User: Which surface does my nanobody cover on its target, heat shock cognate protein from Echinococcus granulosus?

Target sequence: MRNSIAIANDKGRLTEEEIEQIVNAAEKFKQADKKQKSRIEARIVLENCIFSIRRKMKEGEMKQKASEEATKDILTMCETTWKWINTDEDATKEDYDLKRTNLETLVSFLVATQNPHS

Starting nanobody: DVQLVESGGGLVQPGGSLRLSCAASESIASAPLMAWYRQGPGEQRELVAVIMSGGTAHYADSVKGRFTISRDNAKNMVYLLMSNLRPEDTAVYYCNRNFNDPWGQGTQVTVSS

Modelled complex:
């Protein structure tokens, strides 16, 4: 709903200057919304990455008999990253993307060093 | 910003040993992971060893049995004891905490006769 009902200063009347200020603030808010949407999407991608890793470590069709230690370490890393997501209020899209890449690299390393069971 | 300072590198003959040190400017006691990486000439940086907060260590196949990673949380230090060094171990070695820290300058290890 496009609504030009701004909070009027007084009795619902707005000057041309006040209308322009409201429009400029709305445009600035739109740009901040786009950046915030991109940030939220990156956070969700990282959260889904964590869930995917957890699922792979616990899949019923796979028994990681030789990798119980690696499984524990990987789940610990997932938990550490999850805590970071929920405690860092200033994280940007780039921060989330970097965490995801680092987590994926480390998980691949830990799986490879345990000669992953296929 | 956390500062990570690597040291202990040098020139060593094949079969020799070195101990690398990593000093952190902030506590590492709460870090779940500390890691050593290396970057050889013209190569990408690769992960060499990881030590978890509980002491569990993981190694790249190329160094398993020859390198030992350890940490001393009280001193904010991480170590990499390298033995039976080979020319292919020649690289700049870096440490990192939680994979978010700025990279330090690293320490050069050169294995040559």
């Amino acid at each position: 709903m496009r609504n030009s009902i701004a909070i009027a200063n007084d009795k619902g009347r707005l000057t041309e200057e006040e209308i322009e200020q409201i429009v400029n603030a709305a445009e600035k808010f739109k740009q901040a919304d786009k950046k915030q949407k991109s940030r939220i999407e990156a956070r969700i991608v990282l959260e889904n990455c964590i869930f995917s890793i957890r699922r792979k470590m616990k899949e019923g069709e796979m028994k990681q008999k030789a990798s119980e230690e690696a499984t524990k370490d990987i789940l610990t890393m997932c938990e550490t990253t999850w805590k970071w997501i929920n405690t860092d209020e200033d994280a940007t899209k780039e921060d989330y993307d970097l965490k995801r890449t680092n987590l994926e690299t480390l998980v691949s390393f830990l799986v490879a060093t345990q000669n992953p069971h296929s | 910003d956390v500062q990570l300072v690597e040291s202990g590198g040098g020139l060593v003959q094949p079969g020799g040993s070195l101990r690398l040190s990593c000093a952190a400017s902030e506590s590492i006691a709460s870090a779940p992971l500390m890691a050593w990486y290396r970057q050889g000439p013209g190569e990408q940086r690769e992960l060499v060893a990881v030590i978890m907060s509980g002491g569990t260590a993981h190694y790249a196949d190329s160094v398993k049995g020859r390198f030992t990673i350890s940490r001393d949380n009280a001193k904010n230090m991480v170590y990499l004891l390298m033995s039976n060094l080979r020319p292919e171990d020649t690289a700049v070695y870096y440490c990192n905490r939680n994979f978010n820290d700025p990279w330090g300058q690293g320490t050069q290890v050169t294995v040559s006769s």

Model: It covers a mostly helical surface, with target E69, D73 and M77 on one stretch and target N102, L106, F109 and L110 on another. All structures and outcomes here are computed predictions, not measurements. Numbering is sequential along each chain, and mutations are always in the binder.

User: Where does V50I with H58R stand against the start?

Model: Behind it in predicted binding. In CDR2, V50 and H58 meet target F109, and H58 also touches target L110 and hydrogen-bonds to Q114. The variant has no reliable pose, so contacts cannot explain the loss.

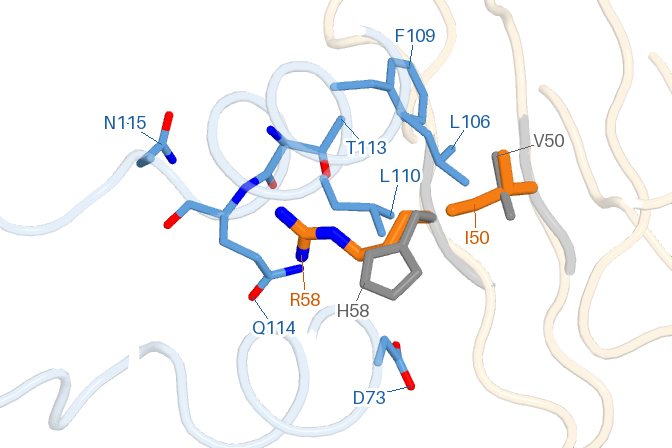
H58R and V50I overlaid on the earlier pose near target F109, L110 and Q114, with old side chains gray, new ones orange and target residues blue. These views use one predicted model apiece and draw its polar contacts as dashes; the discussion ignores those that don't recur across predictions.

User: Say whether M52R with H58Y raises binding.

Model: It doesn't; predicted binding falls. Binder M52 lies against target D73, so arginine might seem a natural partner, but no dependable pose emerges.

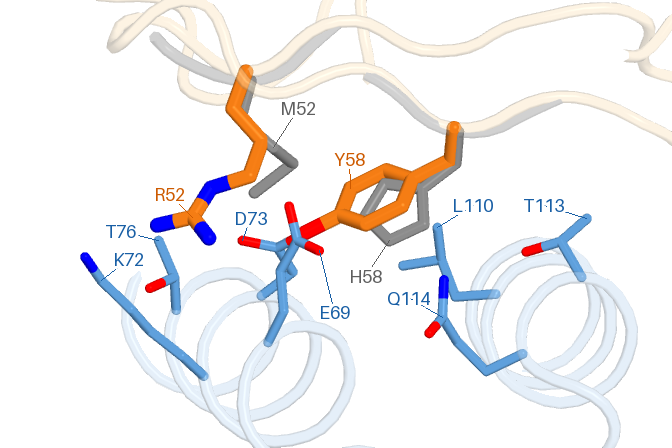
H58Y and M52R overlaid on the earlier pose near target D73, L110 and Q114.

User: What is the net effect of M52K with Y59T?

Model: A predicted loss, again with an uncertain pose. Binder Y59 only grazes target F109 and T113. Both designs with a positive charge at 52 fall behind, though neither isolates it.

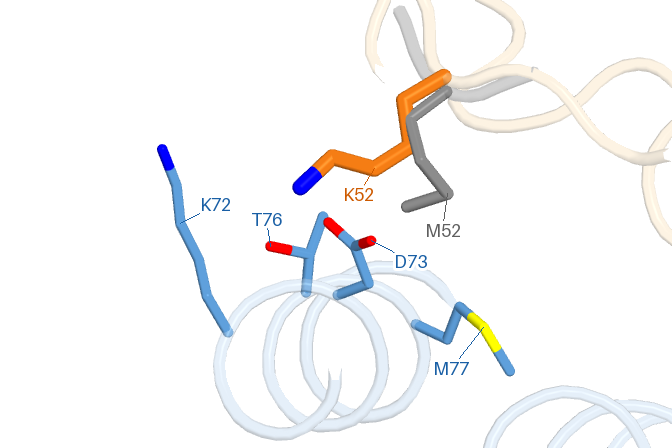
M52K overlaid on the earlier pose near target D73 and M77.

User: Where does L33I stand?

Model: Ahead in predicted binding, so it becomes the working design. This CDR1 residue keeps target M77 and L106 and adds D73, while binder F99 also reaches target M77. Isoleucine's earlier branching probably fits this largely nonpolar patch better.

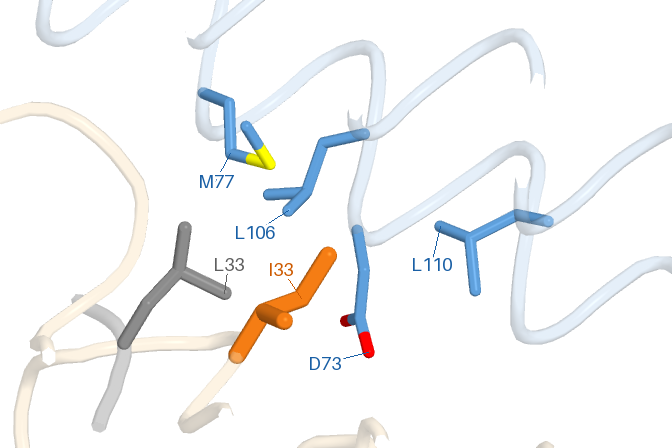
L33I beside target D73, M77 and L106.

User: Does H58Y with N100W raise binding?

Model: It does in the prediction, and both carry forward. Binder Y58 gives up histidine's hydrogen bonds to target T113 and Q114 but lies against F109, L110, T113 and P116. In CDR3, W100 trades a hydrogen bond to target K99 for packing against T80, T81, W84 and K99. Either larger ring could help by burying more surface.

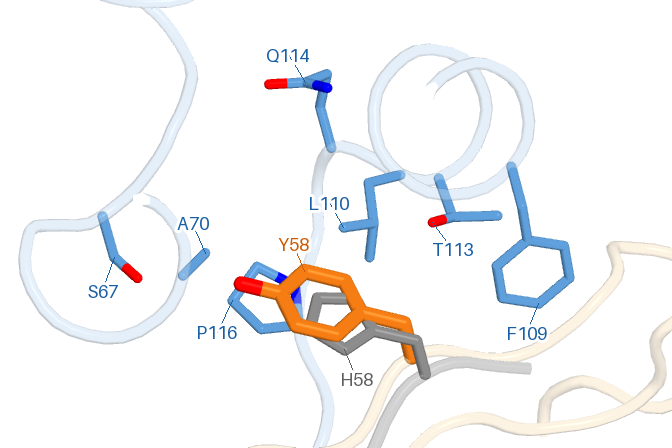
H58Y beside target F109, L110, T113 and P116.

User: What is the net effect of Y59N?

Model: A loss in predicted binding. Binder Y59 now rests against target H117, whereas asparagine only brushes target F109. Losing the ring's packing is a plausible cause.

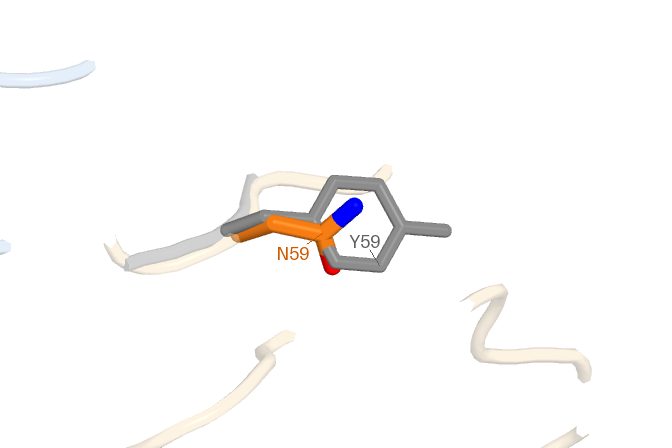
Y59N, with the old binder overlaid on the new pose and no target residue near enough to draw.

User: Where does S53A with Y58H stand?

Model: Far behind the working design in predicted binding. Binder S53 hydrogen-bonds to target D73 through both backbone and side chain, while alanine holds no steady contact. Of the tyrosine's partners, histidine keeps only target L110. Both losses may matter.

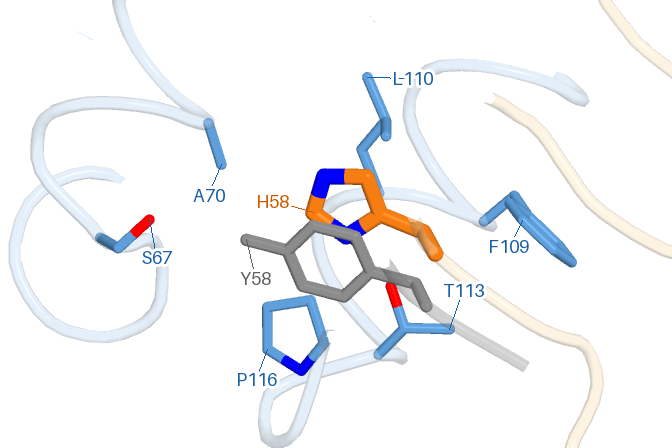
Y58H beside target F109, L110, T113 and P116.

User: Say whether S53R with T56N raises binding.

Model: It doesn't; modelled binding drops. Binder N56 keeps a hydrogen bond to target E69 and adds one to D73, but binder R53 loses serine's bonds and the pose shifts. A nearby acid evidently doesn't guarantee arginine a salt bridge.

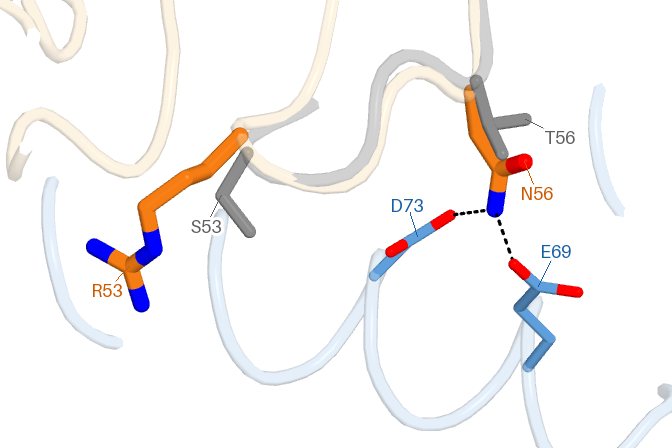
T56N and S53R near target E69 and D73, with the old binder overlaid on the new pose.

User: What is the net effect of Y58W with N98W?

Model: A predicted loss. Binder N98 hardly reaches the target, while W98 engages target N102, T105 and L106. However, the binder moves, and its W58 retains only target T113. The added bulk may be hard to accommodate.

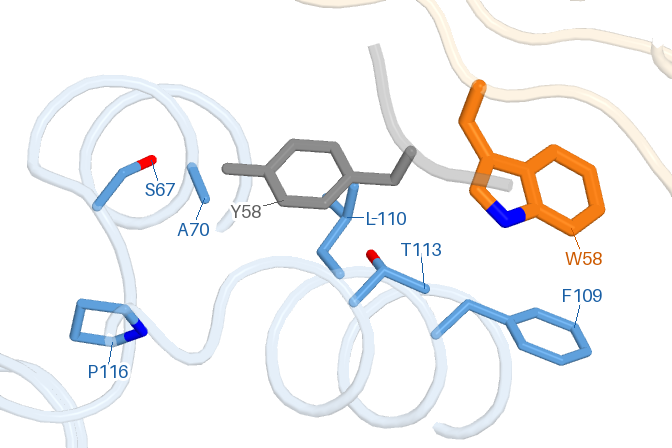
Y58W beside target F109, L110 and T113.

User: Where does S53Y with Y58V stand?

Model: Far behind in predicted binding. It removes both the serine bonded to target D73 and the ring covering target F109 and L110. Without a trustworthy pose, what the replacements do is unclear.

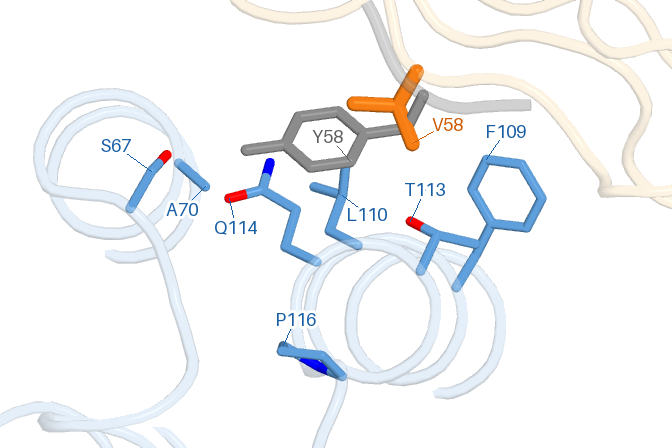
Y58V beside target F109, L110 and P116.

User: Does P32I with T56S raise binding?

Model: It does, by prediction, and both join the working design. Binder I32 contacts target T76 and T80, where proline met D73 and T76. Binder S56 keeps the hydrogen bond to target E69 and adds one to D73. The pose shifts, bringing binder M52 onto target M77 and binder Y58 into a hydrogen bond with target D73. The gain may reflect this rearrangement, and neither mutation can be credited alone.

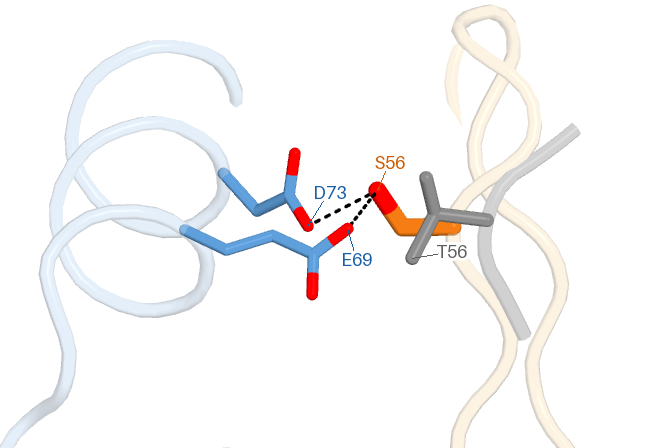
T56S near target E69 and D73, with the old binder overlaid on the new pose.

User: What is the net effect of Y58F?

Model: A large predicted loss. Phenylalanine still covers target F109 and L110 but lacks the hydroxyl that bonds to D73. The binder shifts, and its S56 loses the bond to target E69. Since only that hydroxyl is removed, it probably anchors this pose.

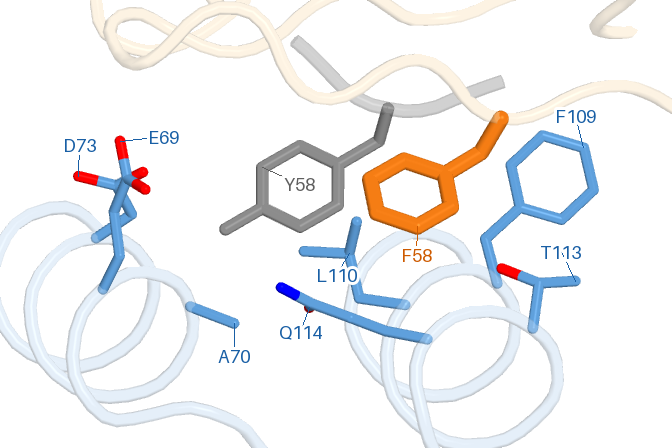
Y58F beside target D73, F109 and L110.

User: Where does Y58V with F99N stand?

Model: Behind in computed binding. Valine touches target F109, L110 and T113 but loses the D73 bond. Binder F99 lies against target T80, T81 and K99, whereas asparagine merely skims K99. Either smaller side chain could be responsible.

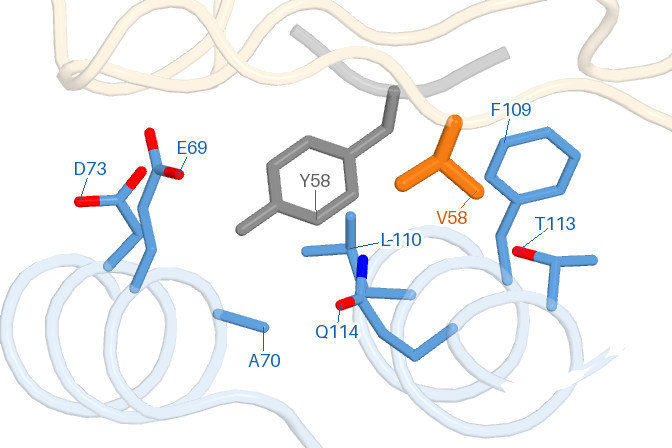
Y58V beside target D73, F109, L110 and T113.

User: Say whether I33S with W100D raises binding.

Model: It doesn't; predicted binding falls sharply. Binder W100 has only glancing contacts in this pose, and aspartate gains a salt bridge to target K99. Serine, though, nearly loses isoleucine's contact with target M77. The charge pair apparently cannot make up for the nonpolar side chains removed.

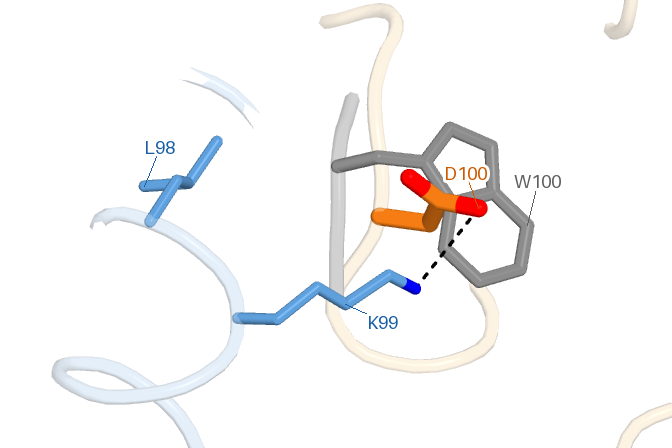
W100D beside target L98 and K99.

User: What is the net effect of V50A with F99V?

Model: A loss in modelled binding. Alanine scarcely reaches target F109, which binder V50 rests against. Binder residue 99 moves from target T80, T81 and K99 to N102 and L106, and binder I33 loses target M77. Trimming both side chains likely loosens the packing.

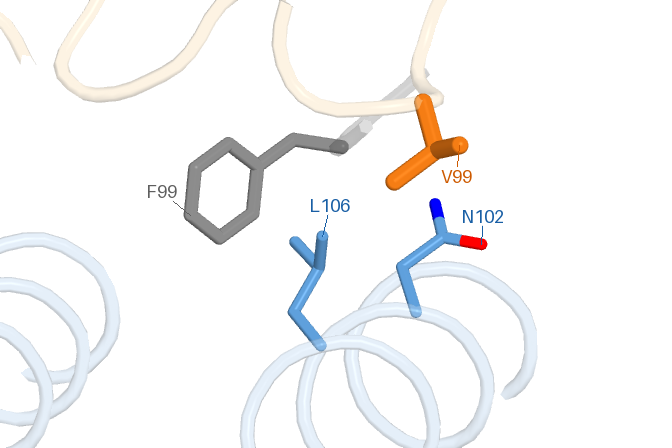
F99V near target N102 and L106, with the old binder overlaid on the new pose.

User: Where does Y59I with N98H stand?

Model: About level in predicted binding, so the working design stays. Binder residue 59 remains peripheral. Binder H98 loses asparagine's backbone hydrogen bond to target N102 and its contact with L106, but binder F99 and V50 pick up those residues, perhaps compensating.

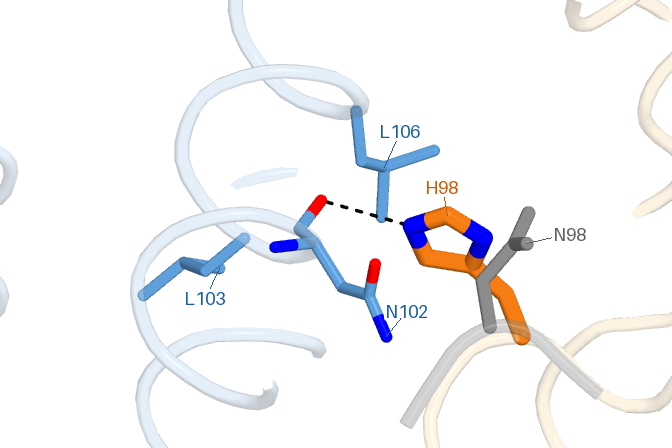
N98H beside target N102, L103 and L106.

User: Which design is best overall?

Model: The one carrying P32I, L33I, T56S, H58Y and N100W. Its predicted binding is far better than the start's, and its interface is modelled with confidence.

Final sequence: DVQLVESGGGLVQPGGSLRLSCAASESIASAIIMAWYRQGPGEQRELVAVIMSGGSAYYADSVKGRFTISRDNAKNMVYLLMSNLRPEDTAVYYCNRNFWDPWGQGTQVTVSS

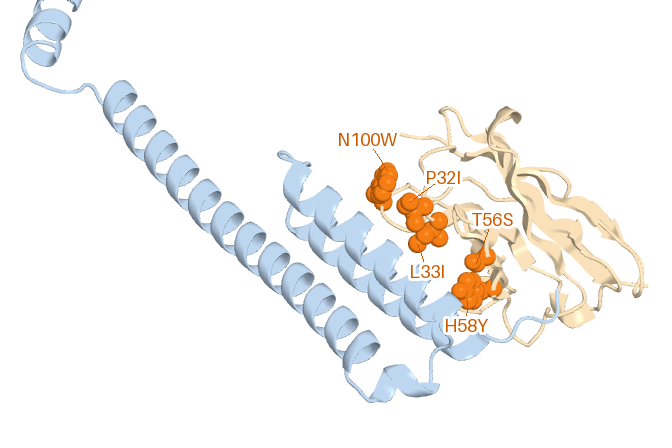
The whole final complex, with the target pale blue, the binder pale orange and side chains that differ from the start as orange spheres.

User: What does this target want from a binder?

Model: The predictions favor neutral hydrogen-bond donors facing target E69 and D73, with nonpolar packing alongside. The clearest case is tyrosine at binder 58, which covers target F109 and L110 while bonding to D73. Isoleucine at binder 33, against target M77, is also supported by a single mutation.

Paired mutations suggest keeping small hydroxyl side chains at binder 53 and 56. They also support hydrophobic ones at binder 32 (isoleucine against target T76 and T80), 50 (valine against F109), 52 (methionine against D73 and M77) and 99 (phenylalanine against T80, T81 and K99). Binder W100 stays, though its own contribution is uncertain.

The predictions argue against removing the hydroxyl at binder 58 or putting asparagine at 59. More tentatively, they disfavor positive charges at 52 or 53 and smaller side chains at 33, 50 or 99.